A phenylalanine ends the chain of this target, a DUF3846 domain-containing protein from Oscillospiraceae, and lends its exposed ring to a site that mixes greasy side chains with glutamates. The starting design, a 77-residue minibinder, met that site mainly with its first and third helices. All structures here were computed, and every effect on binding is a prediction rather than a measurement.

Target sequence: MKVVIVEPNKPAYATEIGDDYKSIHDAVGGLIEPIYFLKEQGVVMVGNEEAKLLNMEGNRRFPEGIVAGPFIICGDNGEDFCSLTDEQCAKYVDMFSQPHTITQDEVEQDMKIEISFF

Starting binder: MSRRAYEANLRARIRRRLERIREYGGEEVYREVVRRFSPLLARANRISSERDALRLLRALKYILWFLLQERRRRRRR

Computed backbone of the complex, before any changes:
């Protein structure tokens, strides 16, 4: 399936990966967590569920918070993760073309805020 | 990813967090966590219990974060 890969300190890029769980798991470096910060229907971010707990590098900043560690952007048809269209790939490669500078203190502080709403 | 794979991933996340709580908190902390959350653990293992699984994951995240912060303070020099 066609996806956009977003890694800390790197511009995003489009590629193809397998559509199975292992391919997604390996792309994010562990157990996965869907992230619903993108507002386009049928598109989802998938990150590493342990990223902040393990102090992985800050990746990108969103109004909803910081995402740490690598994540992918893929399609979501309500049943399965699926390919992005070529237009969606171009959109998100452009959107995430510039890496954000995020310190480990900012990642830690973001995690403290998340926990305080528990 | 299929619904079945997603549910398997939720159970794997719970198991992994309990393993980390055991690692960083020790056996006594681990047993107390398992005992205290036993009813929610049982519900979260059912196929239709995504809500309970997510609630449990949040609770275990809080505990694990506290244990990790305490360990970082003890190792900082």
């Amino acid at each position: 399936m066609k996806v956009v890969i977003v890694e800390p300190n790197k511009p995003a890029y489009a590629t193809e990966i397998g559509d199975d769980y292992k391919s997604i798991h390996d792309a994010v470096g562990g157990l996965i967590e869907p992230i619903y910060f993108l507002k386009e229907q049928g598109v989802v971010m998938v990150g590493n569920e342990e990223a902040k707990l393990l102090n992985m590098e800050g990746n990108r900043r969103f109004p909803e918070g910081i995402v740490a560690g690598p994540f992918i952007i893929c399609g979501d048809n309500g049943e399965d993760f699926c390919s992005l269209t070529d237009e969606q790939c171009a959109k998100y490669v452009d959107m995430f073309s510039q890496p954000h500078t995020i310190t480990q203190d900012e990642v830690e502080q973001d995690m403290k805020i998340e926990i305080s709403f528990f | 990813m299929s619904r079945r794979a997603y549910e398997a991933n939720l159970r794997a996340r719970i198991r992994r967090r309990l393993e980390r709580i055991r690692e960083y908190g020790g056996e006594e902390v681990y047993r107390e966590v398992v005992r205290r959350f036993s009813p929610l653990l049982a519900r979260a293992n059912r196929i239709s219990s995504e809500r309970d699984a997510l609630r449990l994951l949040r609770a275990l995240k809080y505990i694990l974060w506290f244990l990790l912060q305490e360990r970082r303070r003890r190792r900082r020099r």

The binder's helix 1 ran past the target's Y21, L31 and the acidic E33, E49 and E50, while helix 3 lay against the target's L53 and its stretch from E108 to F118. A script chose the replacements, applying each set to the best design so far, the parent.

Trial 1 made A5D and R55H. The binder's A5, in helix 1, had grazed the target's Y21, while R55, in helix 3, had no lasting contact. Predicted affinity improved, and both replacements were kept. D5 rested against Y21, perhaps helped by its longer reach, and H55 stayed clear of the target. Elsewhere, the binder's M1 gained a backbone hydrogen bond with the target's D19.

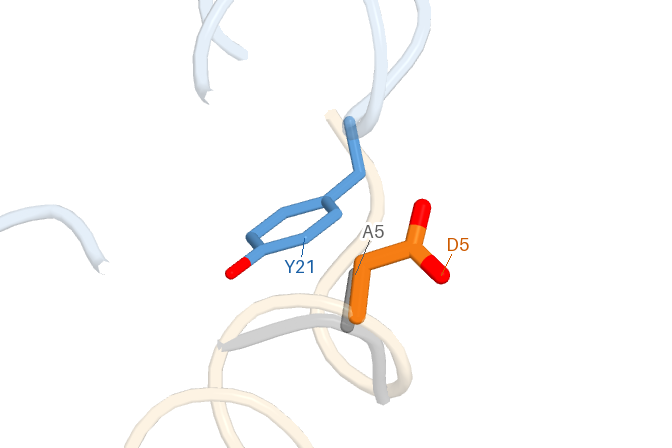
A5D beside the target's Y21, with the old side chain gray, the new one orange and target residues blue. Each close-up shows one of several predicted models, with close polar atoms joined by dashes; the description keeps to bonds found in a majority of the models.

Trial 2 paired S2H with R13K in helix 1. S2 had brushed the target's E79 and D80, and R13 had lain on L31 and formed salt bridges with E33 and E49. Computed affinity stood below the parent's. H2 found no partner, and K13 kept only L31. Lysine retained the charge but lacked arginine's broad tip, which may have left those glutamates unpaired in this pose.

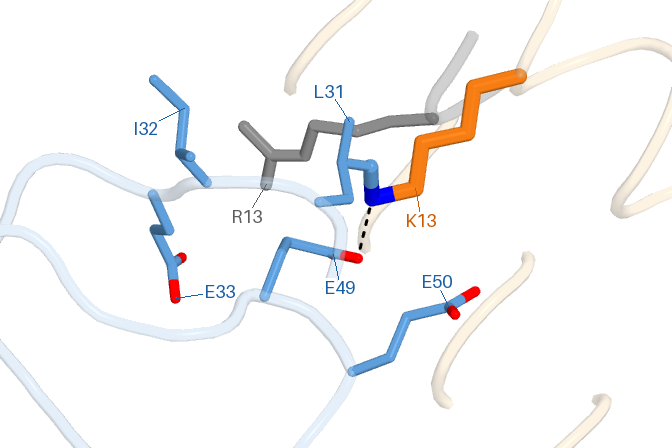
R13K near the target's L31, E33 and E49.

Trial 3 brought M1V, N9S, R20K and K61Y. M1 had touched the target's D19, Y21, I32 and F81, and N9 had hydrogen-bonded to Y21 and the I32 backbone. R20 had paired with E50, and K61 with E114. The variant was predicted to underperform the parent badly. V1 stayed well engaged and K20 held E50, but S9 lost touch with the target and Y61 gave up the salt bridge, making those two the likelier culprits.

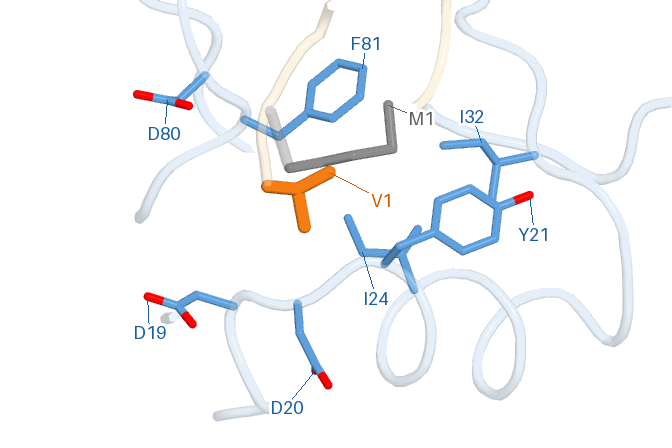
M1V among the target's D19, Y21, I24 and F81.

Trial 4 tried S2Q and L57V. The binder's S2 had only skimmed the target's E79 and D80, and L57, in helix 3, had no consistent partner. The modelled complex was more stable, and this became the parent. Q2 merely brushed D80 and V57 touched nothing, so their own contacts did not explain the gain. Elsewhere, the binder's H55 reached F118 and R17 bonded to the E49 backbone.

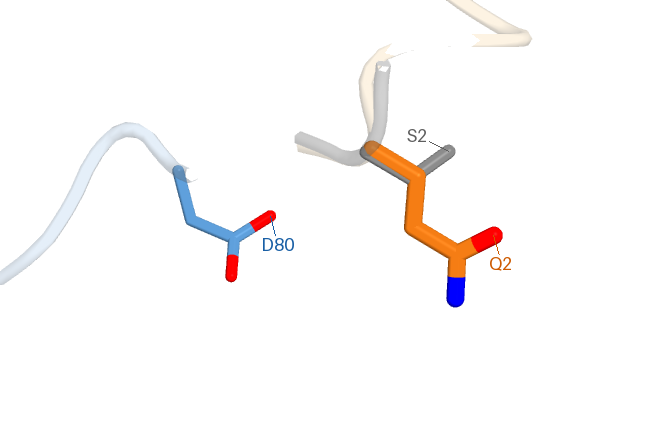
S2Q next to the target's D80.

Trial 5 combined R16Q and Y62N. R16 had lain on the target's L31 and paired with E50. From helix 3, Y62 had covered M111, E114, I115 and F118, with a hydrogen bond to E114. The predicted result was a large loss relative to the parent. Q16 still hydrogen-bonded to E50, but N62 reached only I115. Losing the ring's broad coverage probably mattered, though the missing charge at 16 could have contributed.

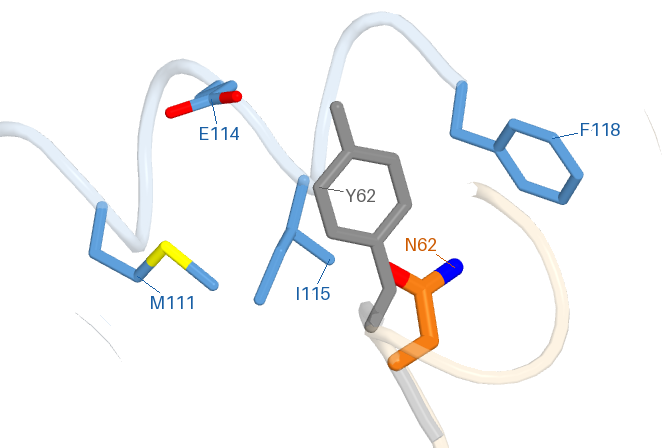
Y62N facing the target's M111, E114, I115 and F118.

Trial 6 made R17Y, R20Q, H55R and R76A. R17 and R20 had formed salt bridges with the target's E49 and E50 respectively, H55 had leaned on F118, and R76 had no regular contact. In the prediction, this looked like a far worse binder than the parent. No reliable pose emerged, so there were no new contacts to read and no single replacement could be blamed.

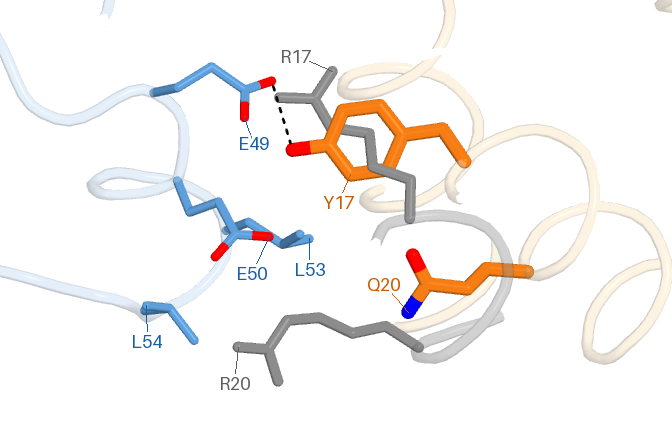
R17Y and R20Q near the target's E49, E50, L53 and L54.

Trial 7 brought M1S, R13T, R17Y and L68I. M1 had nestled among the target's D19, Y21, I24, I32 and F81. R13 had paired with E33 and E49, R17 with E49, and L68 had rested on L53. Predicted affinity rose, and all four were carried forward.

The binder shifted its pose. S1 let go, T13 kept only L31, and I68 barely reached L53. Y17, however, lay against E50 and L53 and hydrogen-bonded to E50, a good match for a ring with a polar tip. The binder's Q2 now bonded to the backbone of D19 and F81, and R58 paired with E33 and E49. That handover may explain why R13 could be spared here. Since R17Y also appeared in trial 6, its value seemed to depend on the accompanying changes.

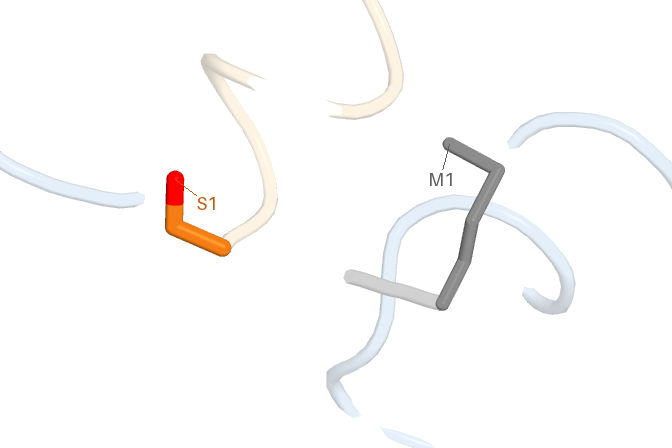
M1S, with the old binder laid onto the new pose and no target residue close enough to draw.

Trial 8 tried Q2L, N9Y, R58Q and A59S. Q2 had bonded to the target's backbone at D19 and F81, N9 to Y21, and R58 to E33 and E49, while A59 had sat against F118. Modelled affinity fell far below the parent's. L2 and Y9 touched Y21 without those hydrogen bonds, Q58 traded its salt bridges for a hydrogen bond to E49, and S59 grazed F118. The combined loss of polar anchors was the likely cost.

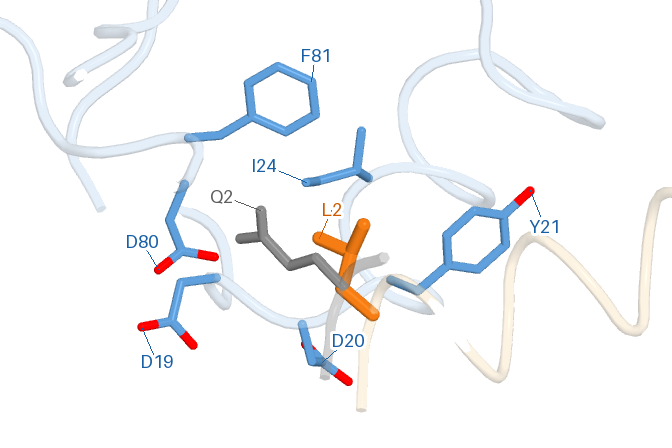
Q2L near the target's D19, Y21, D80 and F81.

Trial 9 paired N9V with W65M. N9 had touched the target's L31 and bonded to Y21, and W65, in helix 3, had spanned L53, E108, M111, K112 and I115. The binder was predicted to fall well short of the parent. V9 touched Y21 but could not hydrogen-bond through its side chain, and the slimmer M65 lost E108 and K112. The binder's K61 also parted from E114. Either replacement could have been responsible.

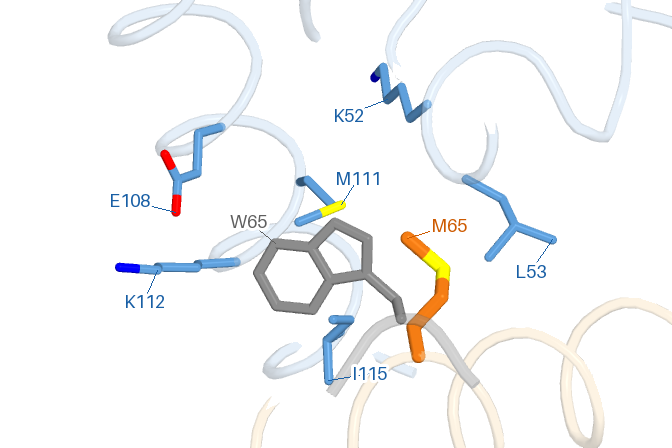
W65M against the target's L53, E108, M111, K112 and I115.

Trial 10 combined Q2N, D5Q, Y62F and F66Y. Q2 had held the target's D19 and F81, D5 had touched Y21, Y62 had covered the patch from M111 to F118, and F66 had rested on I115. The computed complex was much less stable. N2 kept the backbone bonds and Q5 stayed on Y21, but F62, lacking the hydroxyl for E114, touched only I115, and Y66 lost contact. That suggested trouble in helix 3, although the binder's N9 also loosened.

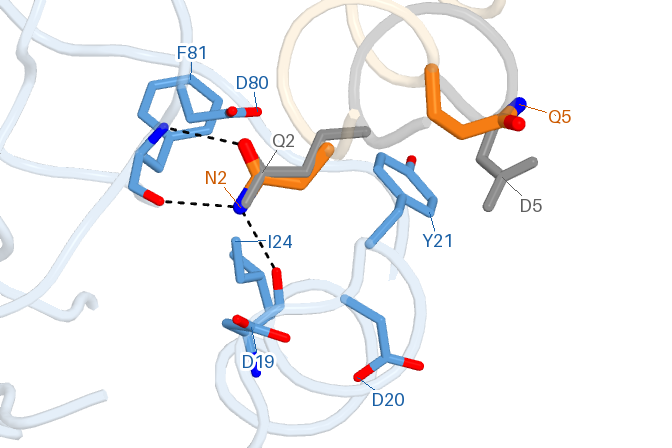
Q2N and D5Q near the target's D19, Y21, D80 and F81.

Trial 11 made R16F, Y62F, L64M and F66H. R16 had paired with the target's E50, Y62 had bonded to E114, and L64 and F66 had touched L53 and I115 respectively. Predicted binding showed a steep loss against the parent. The pose was too uncertain to interpret, but the chemistry suggested a cost from removing polar partners for both E50 and E114.

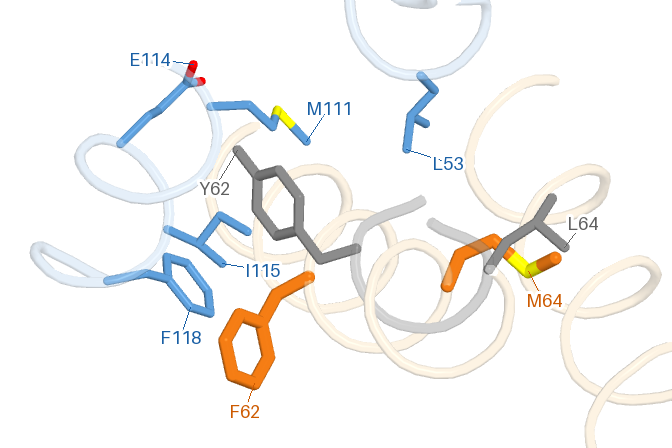
Y62F and L64M near the target's L53, M111, E114 and I115.

Trial 12 tried K61E and R72Y in helix 3. K61 had lain on the target's L53 and bridged E49 and E114, whereas R72 had just brushed N55. This looked like a much weaker binder in the model, and it had no dependable pose. Placing a negative charge between two glutamates would be expected to repel them, making K61E the stronger suspect.

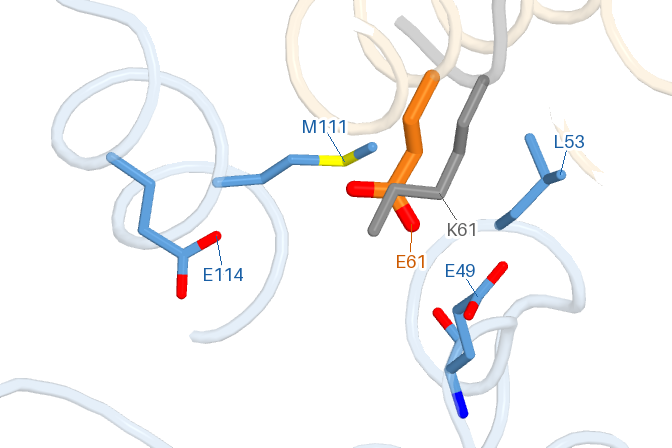
K61E near the target's E49, L53 and E114.

Trial 13 paired Y6E with A59G. Y6, in helix 1, had covered the target's Y21, L31 and I32, and A59 had sat against F118. Predicted affinity worsened sharply. E6 hydrogen-bonded to Y21 but lost L31, G59 hardly touched F118, and the binder's K61 and Y62 both lost their bonds to E114. A charged side chain was probably a poor substitute for a ring on this greasy patch.

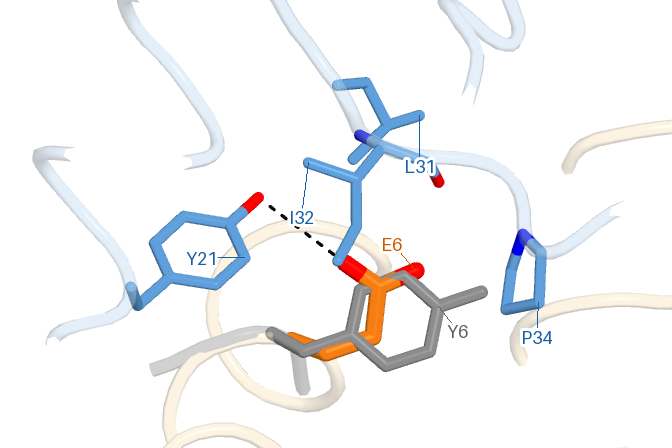
Y6E beside the target's Y21, L31 and I32.

Trial 14 combined A59G with Q69K. A59 had touched the target's F118, and Q69, further along helix 3, had no stable contact. Computed affinity stood about level with the parent's, so the parent stayed. G59 again grazed F118, and K69 only brushed E108. Glycine's being tolerated here pointed to Y6E as the main problem in trial 13.

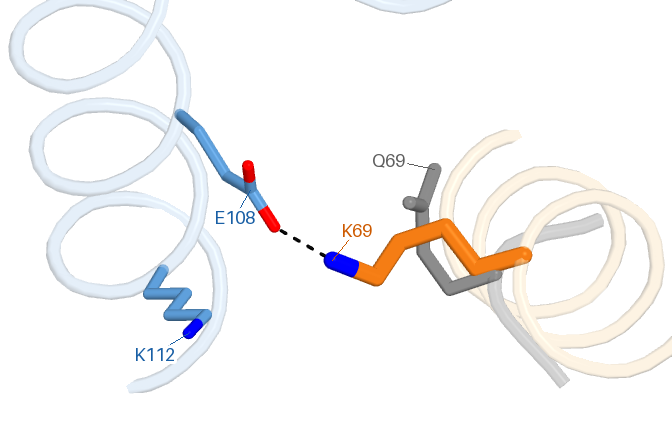
Q69K near the target's E108 and K112.

Trial 15 brought N9F, L10F, K61F and W65L. N9 had bonded to the target's Y21, L10 had touched L31, K61 had bridged E49 and E114, and W65 had spread from L53 to I115. The variant was predicted to trail the parent by a wide margin, with no trustworthy pose. Added hydrophobic rings apparently could not make up for the lost polar bonds and the tryptophan's breadth.

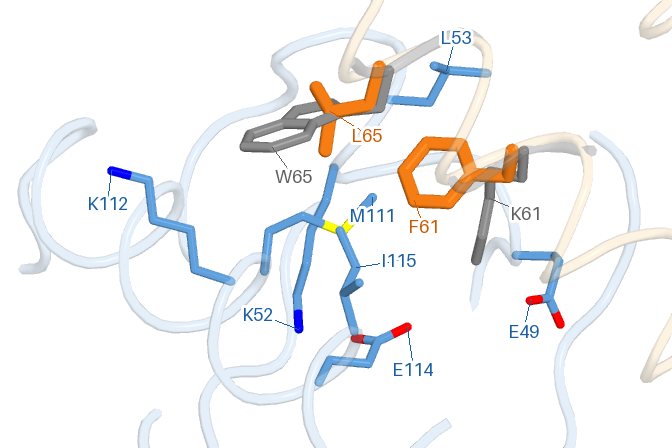
W65L and K61F laid onto the parent's pose, near the target's E49, L53, M111, E114 and I115.

Trial 16 made D5A, N9T, L10S and A59I. D5 and N9 had met the target's Y21, L10 had met L31, and A59 had met F118. The modelled complex was far less stable, and the binder's placement was uncertain. Shorter side chains may have thinned the contact along helix 1, or isoleucine may have crowded F118.

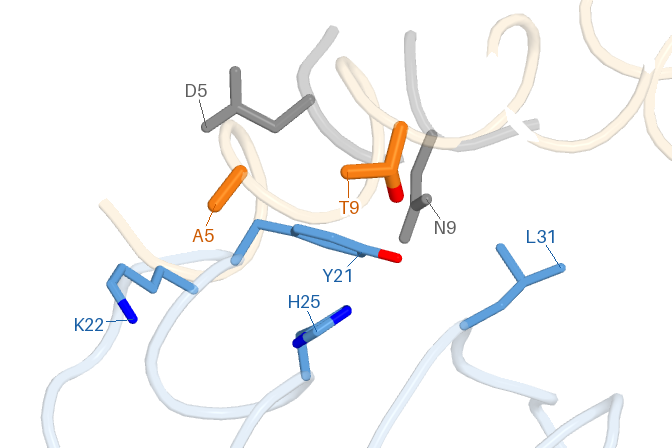
N9T and D5A laid onto the parent's pose, near the target's Y21, H25 and L31.

Trial 17 tried L10F, Y17I, A59W and Y62M. L10 had rested on the target's L31 and A59 on F118, while Y17 and Y62 had hydrogen-bonded to E50 and E114 respectively. The prediction was a heavy loss relative to the parent, without a credible pose. Both tyrosine hydroxyls were gone and bulk had been added at two contacts, any of which might have hurt.

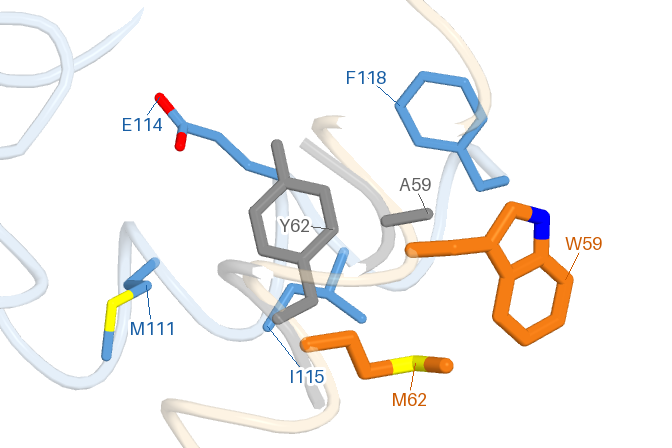
Y62M and A59W facing the target's M111, E114, I115 and F118.

Trial 18 paired N9D with R58K. N9 had bonded to the target's Y21 and touched L31, and R58 had paired with E33 and E49 and leaned on F118. The variant was predicted to bind about as well as the parent, which was retained. D9 and K58 reproduced those contacts, probably because aspartate kept asparagine's shape and could still accept a hydrogen bond, while lysine kept the positive charge.

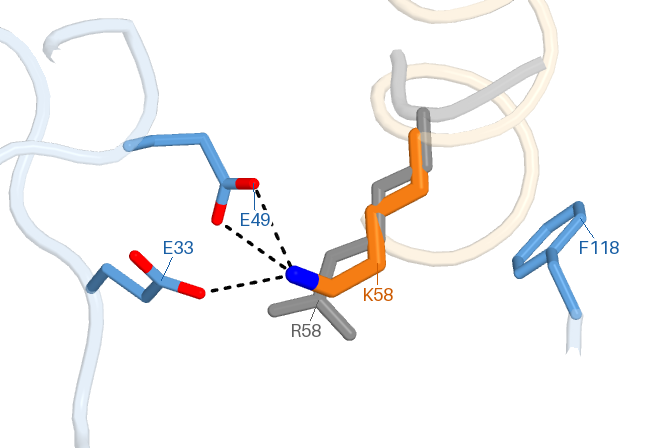
R58K with the target's E33, E49 and F118.

The best design was the one from trial 7, carrying M1S, S2Q, A5D, R13T, R17Y, R55H, L57V and L68I. It had a confidently modelled interface and was predicted to bind far better than the start.

Final binder: SQRRDYEANLRATIRRYLERIREYGGEEVYREVVRRFSPLLARANRISSERDALHLVRALKYILWFLIQERRRRRRR

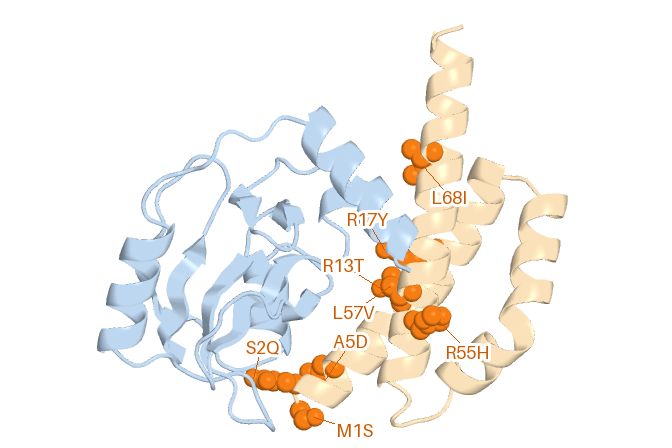
The final complex, with the target pale blue, the binder pale orange and side chains that differ from the start as orange spheres.

Because replacements always came in groups, the lessons are inferences. On the binder's helix 1, the predictions favored a side-chain amide at 2 for the target's backbone at D19 and F81, a ring at 6 over Y21, L31 and I32, and asparagine or aspartate at 9 to hydrogen-bond with Y21. L10 covered the target's L31, while R16 and Y17 served E50.

On helix 3, they favored arginine or lysine at 58 for the target's E33 and E49, lysine at 61 between E49 and E114, and a small residue at 59 beside F118. Y62 supplied both a ring and a hydroxyl for the patch around E114, and W65 spanned L53, M111 and I115, flanked by the hydrophobic L64 and F66. The changes to avoid, by these predictions, were acid at 6 or 61, loss of the positive charge at 61, loss of the hydrogen bond at 9 or 62, and a smaller side chain at 65.